Target, a DUF5667 domain-containing protein from Bacteroidota: MKIKLILTSFFLFLTLEPMQAQEPLTIFMRPANTGNMEYDAFKNEAFDLYEFSVTVEKKALKTKILTNNELESIRYQKAAADSLLAQSEILLKKLDSISKNQPNAPVFLNTQQAIIVLNKAKSNFRIAVAVLEEMEEIEEF

Starting design, a 72-residue minibinder: MRRRLDDDDREDEKMDVLMEILDEIAKTGISGKKYDVVDELEKEAEDDDDSELVRLIVRRIKRFLKGFMRSQ

Structure prediction before any mutation:
Amino acid sequence: MKIKLILTSFFLFLTLEPMQAQEPLTIFMRPANTGNMEYDAFKNEAFDLYEFSVTVEKKALKTKILTNNELESIRYQKAAADSLLAQSEILLKKLDSISKNQPNAPVFLNTQQAIIVLNKAKSNFRIAVAVLEEMEEIEEF
Amino acid sequence: MRRRLDDDDREDEKMDVLMEILDEIAKTGISGKKYDVVDELEKEAEDDDDSELVRLIVRRIKRFLKGFMRSQ
């Protein structure tokens, strides 16, 4: 018997289980390339940016310090994420046109995962900056 | 303090669920049960007044699943 509630709870328990360790942040793994070079490049750019965002958030949370170069990189990468998100709309429209006769499930799924991790990267960057703003309010450098 | 941080947490949870559904579809294929989960998530996103991006992603996945099931 398969119930929507059970499936949703199963996903949450398997993937968001925090009981073992709080040390590492949850990191979504990069899916495999599909062989479509344009969409693979987009996905890899998105996950490269996401992985960077995890790194800077982790550093900000642990050390409460980011260098000026890291802050500039965050600003650049936030703009890059917005540019990639805009590109995704074009890529999805092209995918609809290409797969009129037959859906390309791997390309579609990878593209959606890339869009989600770009959004999470923006959130990670926001958290990293927010940690620093709290420090400045308290210490008034 | 506004509930802005709580709204972000809700959206982030929905994004996590969407990632897990996409990964599960990639591993085990498309099914009516996965469509029903996405349909339920769409309703939750509307009820919670989530961002346009969350609602857009959910709609895209729902359309993709519906189109694939119709071609079967």

The site was largely helical, running from target Ala105 to Ala130 and flanked by Leu92 and by loops carrying Phe28, Met29 and Pro103. The binder engaged it through helices 1 and 3, with salt bridges from Asp8 to target Arg126 and from Asp12 and Asp16 to target Lys120. All structures and mutational effects came from computational prediction, not from measurement. Each mutant was built on, and compared with, the best design so far, called the reference.

## Mutant 1: L22W

Binder Leu22, in helix 1, rested against target Gln112 and Gln113. L22W was expected to reduce affinity sharply. No reliable binding mode emerged, perhaps because the indole was too bulky to fit against the target helix.

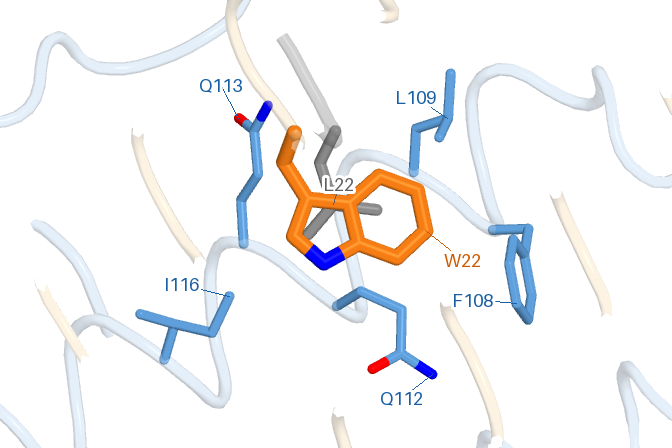
L22W with target Gln112 and Gln113; in close-ups, the old side chain is gray, the new one orange and target residues blue. Each close-up shows one of several predicted models, with close polar atoms joined by dashes; some don't hold up in repeat predictions, and the text doesn't count them.

## Mutant 2: L22M

L22M exchanged the same leucine for a flexible, unbranched side chain. This was expected to hurt. Methionine kept both glutamine contacts and reached target Leu109 as the binder shifted, so leucine's compact shape may have mattered more than reach.

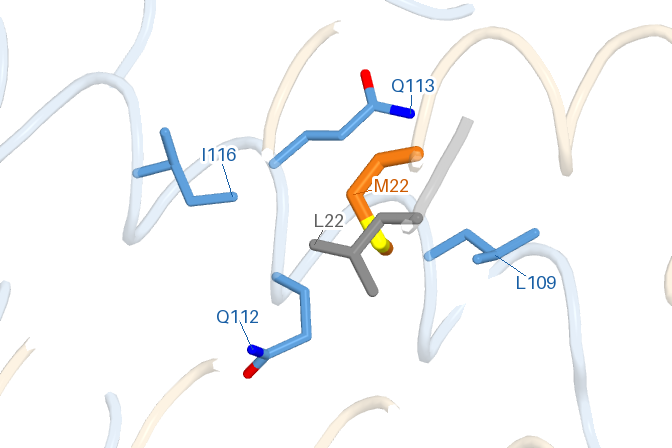
L22M with target Leu109, Gln112 and Gln113.

## Mutant 3: M19T

Binder Met19, in helix 1, lay against target Phe28, Gln113, Ile116 and Val117. A large loss of affinity was expected from M19T. Threonine retained only Phe28, and was probably too short and polar to fill this mostly hydrophobic pocket.

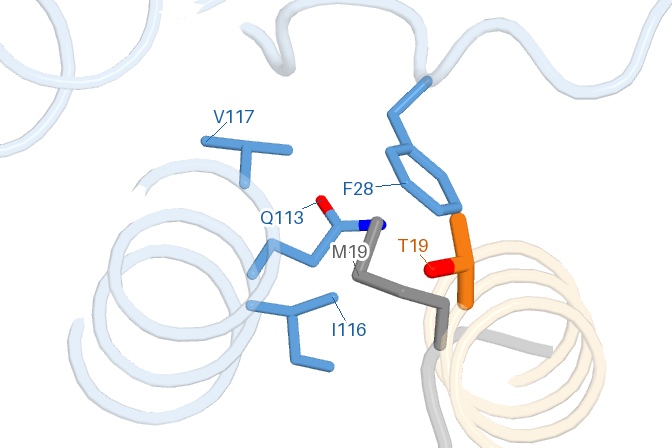
M19T with target Phe28, Gln113, Ile116 and Val117.

## Mutant 4: A26V+F64Y

Binder Ala26, in helix 1, grazed target Leu109, while Phe64, in helix 3, met target Ala105 and Phe108. A26V+F64Y was expected to leave affinity essentially unchanged. Valine only brushed Leu109 and Gln113, and tyrosine kept Phe108 but lost Ala105. Small gains and losses may have cancelled.

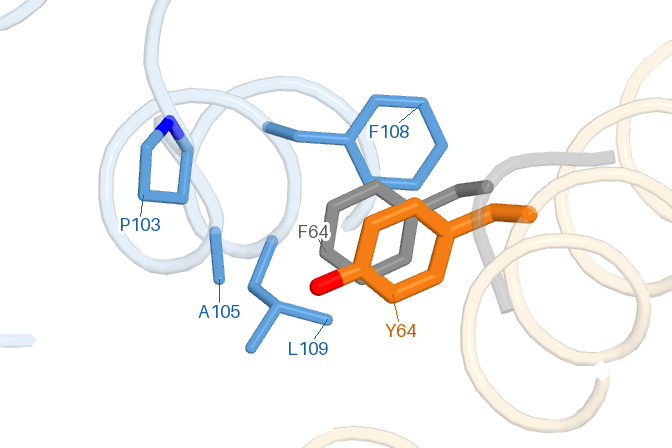
F64Y with target Ala105 and Phe108.

## Mutant 5: A26F+R60H

A26F+R60H enlarged Ala26, beside target Leu109, and shortened Arg60 of helix 3, which lay along target Leu92 and Gln112. The pair was expected to hurt badly. Phenylalanine contacted Pro106 and Leu109, while histidine kept Leu92 but traded Gln112 for Phe108. Either the ring's bulk or the loss of arginine could have been responsible.

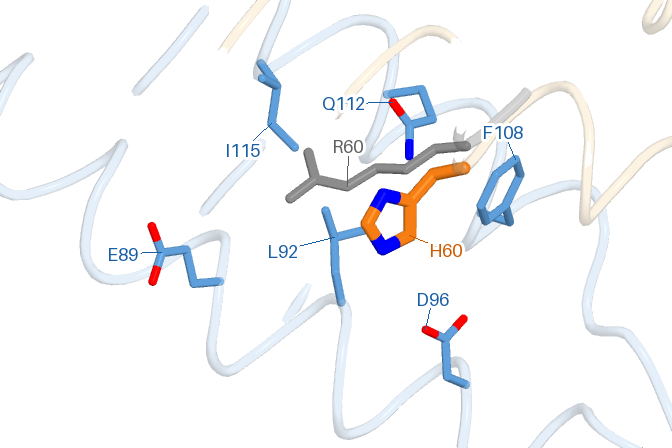
R60H with target Leu92, Phe108 and Gln112.

## Mutant 6: E20T

Binder Glu20, in helix 1, had no persistent target contact. E20T was expected neither to help nor to hurt. Threonine reached target Phe10, but this contact outside the main site apparently added little.

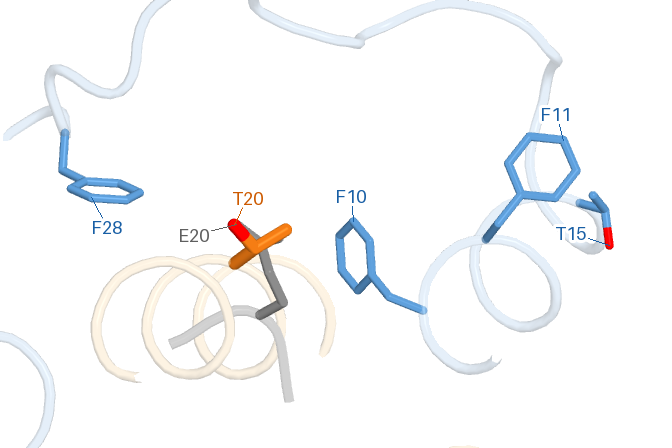
E20T with target Phe10 and Phe28.

## Mutant 7: E40L

Binder Glu40, in helix 2, also lacked a stable partner. No appreciable change in affinity was expected from E40L. Leucine found no partner either, suggesting that the position contributed little to the interface.

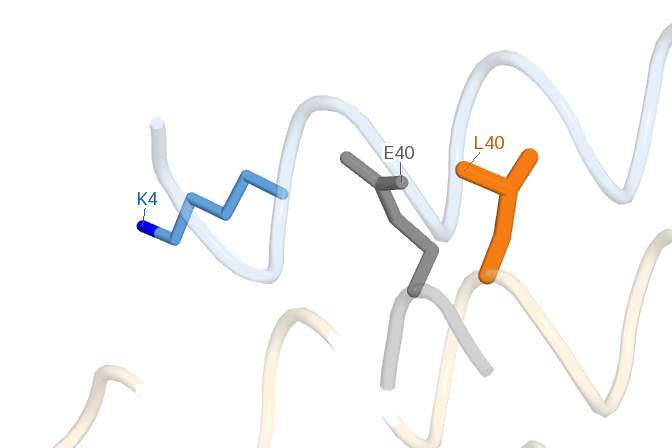
E40L with target Lys4.

## Mutant 8: D23Q

Binder Asp23, in helix 1, made only glancing contact with target Gln113. D23Q was expected to enhance affinity, and it became the reference. Glutamine hydrogen-bonded to Gln113 and to the backbone of target Met29. Its extra length and its amide, which both donates and accepts hydrogen bonds, probably let it bridge the target's helix and loop.

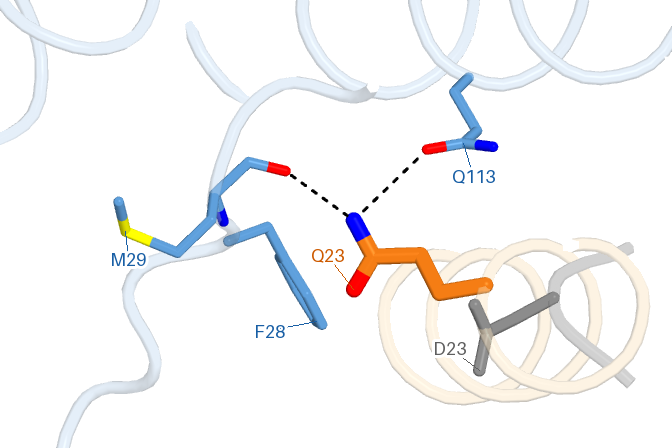
D23Q with target Phe28, Met29 and Gln113.

## Mutant 9: R4Y+M19H

R4Y+M19H changed binder Arg4, a loop residue without a steady partner, and Met19, in the pocket formed by target Phe28, Gln113, Ile116 and Val117. Affinity was expected to fall steeply. Tyrosine made no lasting contact, histidine lost Val117, and binder Gln23 lost its bond to Gln113. A rigid, polar ring in the pocket was the likelier cause, although it was not tested alone.

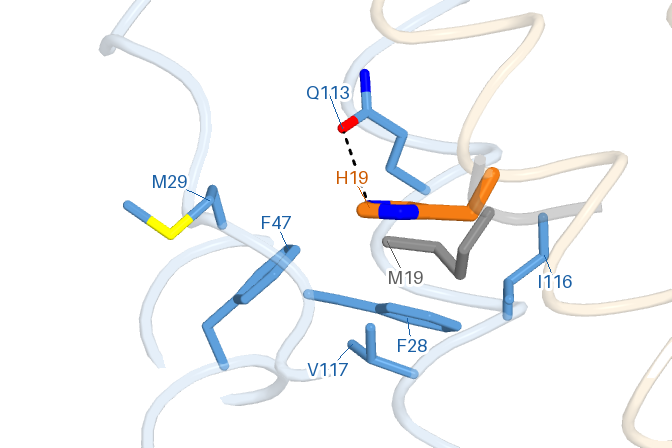
M19H with target Phe28, Gln113, Ile116 and Val117.

## Mutant 10: L18A+R60Y

In the reference, binder Leu18 of helix 1 skimmed target Ile116, while Arg60 lay across target Leu92, Phe108 and Gln112 and hydrogen-bonded to the glutamine. L18A+R60Y was expected to hurt severely. Alanine still skimmed Ile116, but tyrosine made only faint contacts and no hydrogen bond. The ring probably matched this surface poorly, though losing Leu18 may also have loosened the binder's fold.

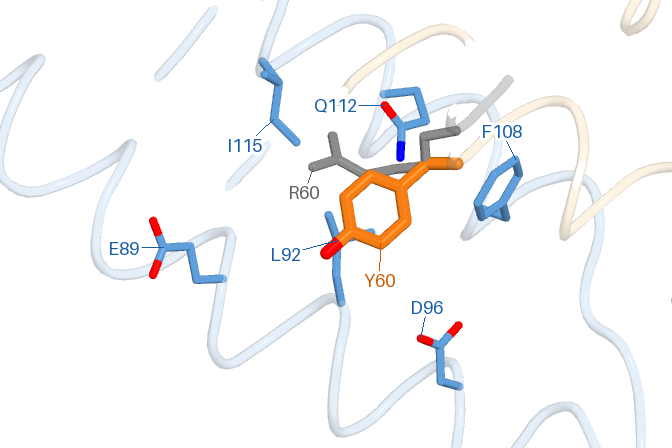
R60Y with target Leu92, Asp96, Phe108 and Gln112.

## Mutant 11: L22A+F64I

L22A+F64I trimmed binder Leu22, which touched target Gln112 and Gln113, and Phe64, which touched Ala105 and Phe108. The combination was expected to reduce affinity greatly. The binder could not be placed with confidence, possibly because hydrophobic support had been withdrawn from both interface helices at once.

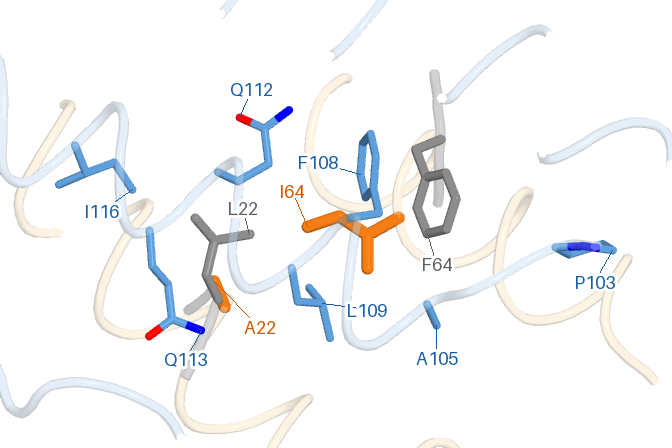
L22A+F64I with target Ala105, Phe108, Gln112 and Gln113.

## Mutant 12: E20F+K33H

Binder Glu20 now leaned on target Phe28, whereas Lys33, in helix 2, had no regular partner. E20F+K33H was expected to hurt. Phenylalanine contacted target Phe10 as well as Phe28, and histidine grazed Phe13. The binder shifted, but these added contacts did not explain the decline.

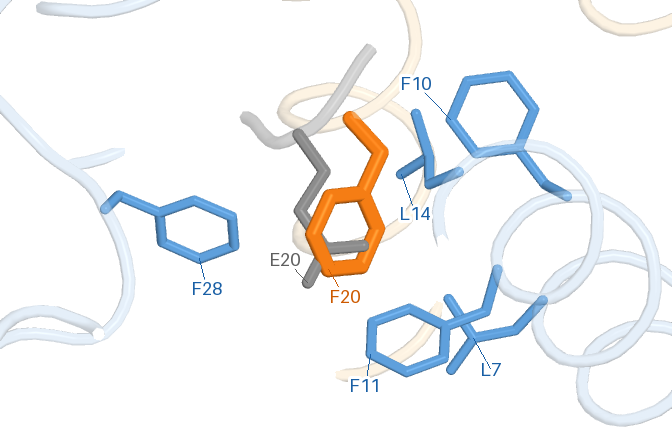
E20F with target Phe10 and Phe28.

## Mutant 13: A26V+F64Y

A26V+F64Y recurred, now in the presence of Gln23, again replacing the alanine near target Leu109 and the phenylalanine against Ala105 and Phe108. This time it was expected to reduce affinity. Valine settled against Leu109, and tyrosine kept both contacts while hydrogen-bonding to the backbone of target Asn104 and Ala105. The contacts offered no clear reason, but the pair's effect appeared to depend on its background.

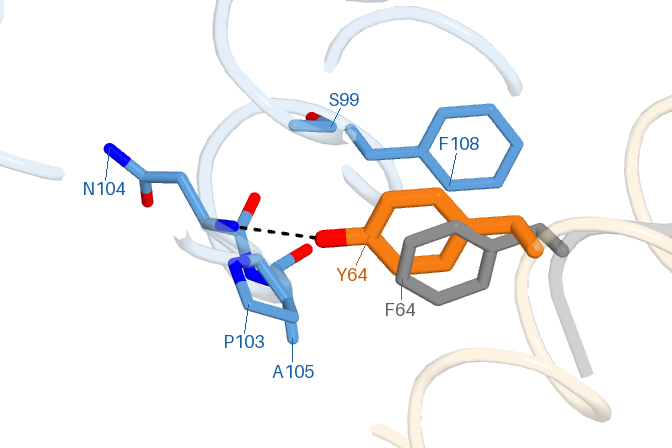
F64Y with target Asn104, Ala105 and Phe108.

## Mutant 14: D9E+A26Q

D9E+A26Q lengthened binder Asp9, which lay in helix 1 without a steady partner, and Ala26, at the edge of target Leu109. The pair was expected to help, and both mutations entered the reference. Glu9 remained unengaged, whereas Gln26 lay against Leu109 and hydrogen-bonded to target Asn110 and Gln113. Binder Phe64 also reached target Pro103. Glutamine's match to the neighbouring amides was the more plausible cause, though neither mutation was isolated.

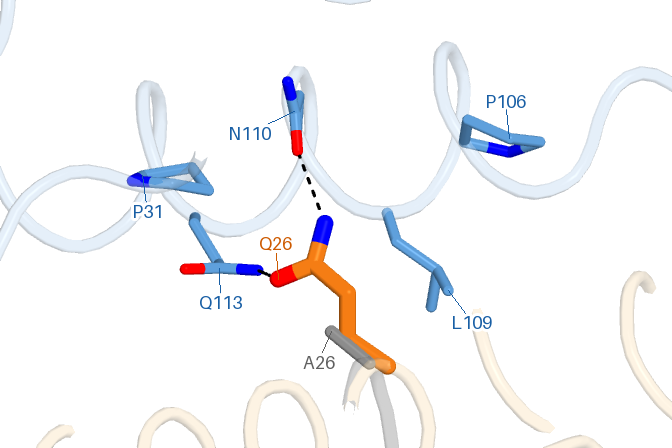
A26Q with target Leu109, Asn110 and Gln113.

## Mutant 15: L22A+L53Y

Binder Leu22 contacted target Gln112 and Gln113, and Leu53, in helix 3, contacted Asn119. Lower affinity was expected for L22A+L53Y. Alanine kept only Gln113, tyrosine added target Leu85, and binder Arg60 exchanged its hydrogen bond to Gln112 for a salt bridge with target Glu89. The gains probably did not offset the weaker packing around Gln112.

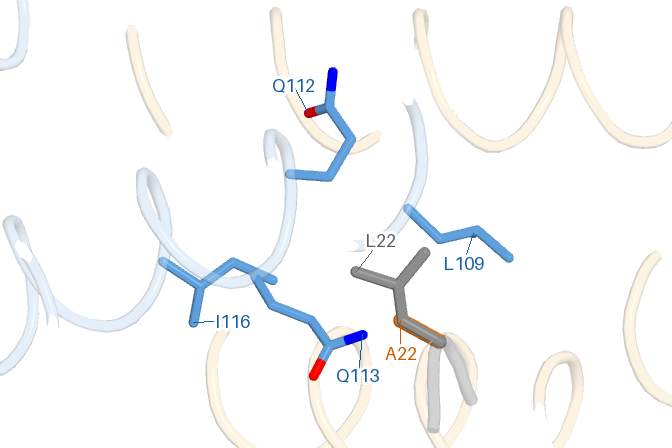
L22A with target Gln112 and Gln113.

## Mutant 16: R60L+F64S

R60L+F64S replaced binder Arg60, which spanned target Leu92, Phe108 and Gln112, and Phe64, which covered Pro103, Ala105 and Phe108. It was expected to hurt substantially. Leucine kept arginine's packing but not its hydrogen bond. Serine bonded to Gln112 and the Pro103 backbone, probably a poor exchange for the hydrophobic surface that the ring had buried.

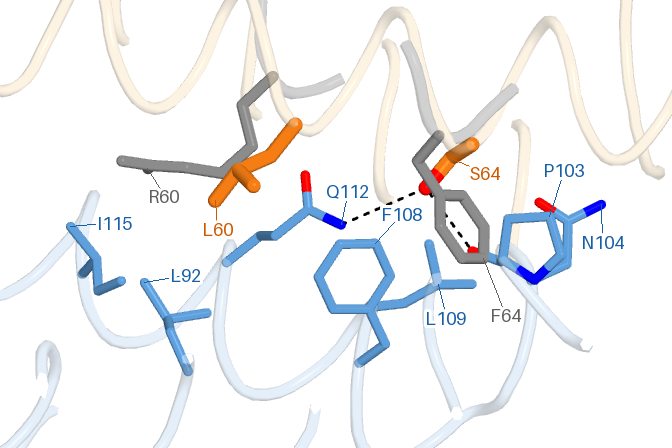
R60L+F64S with target Leu92, Pro103, Phe108 and Gln112.

## The final design and the target's preferences

The best design carried D9E+D23Q+A26Q. Its interface was confidently predicted, and its affinity was expected to be much higher than that of the starting design.

Final sequence: MRRRLDDDEREDEKMDVLMEILQEIQKTGISGKKYDVVDELEKEAEDDDDSELVRLIVRRIKRFLKGFMRSQ

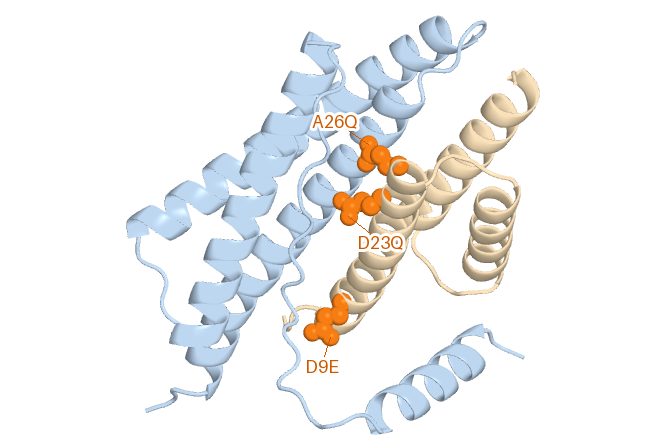
The final complex, with the target pale blue, the binder pale orange and side chains that differ from the start as orange spheres.

The predictions favored a hydrophobic core bordered by long polar side chains. On binder helix 1, this meant flexible methionine at position 19 for the pocket between target Phe28, Ile116 and Val117, and leucine at 22 against Gln112 and Gln113. Glutamine was favored at 23, and probably at 26, to hydrogen-bond with target Gln113, Asn110 and the Met29 backbone. On helix 3, the predictions favored arginine at 60, packing and hydrogen-bonding at Gln112, and phenylalanine at 64 over Ala105 and Phe108, although both were only changed alongside other residues. The aspartates facing target Lys120 and Arg126 persisted but were never varied.

The predictions argued against polar residues at 19, larger or smaller ones at 22, rings or leucine at 60, and loss of the aromatic ring at 64. Extra hydrophobic contacts outside the main site, such as those with target Phe10, brought no expected benefit.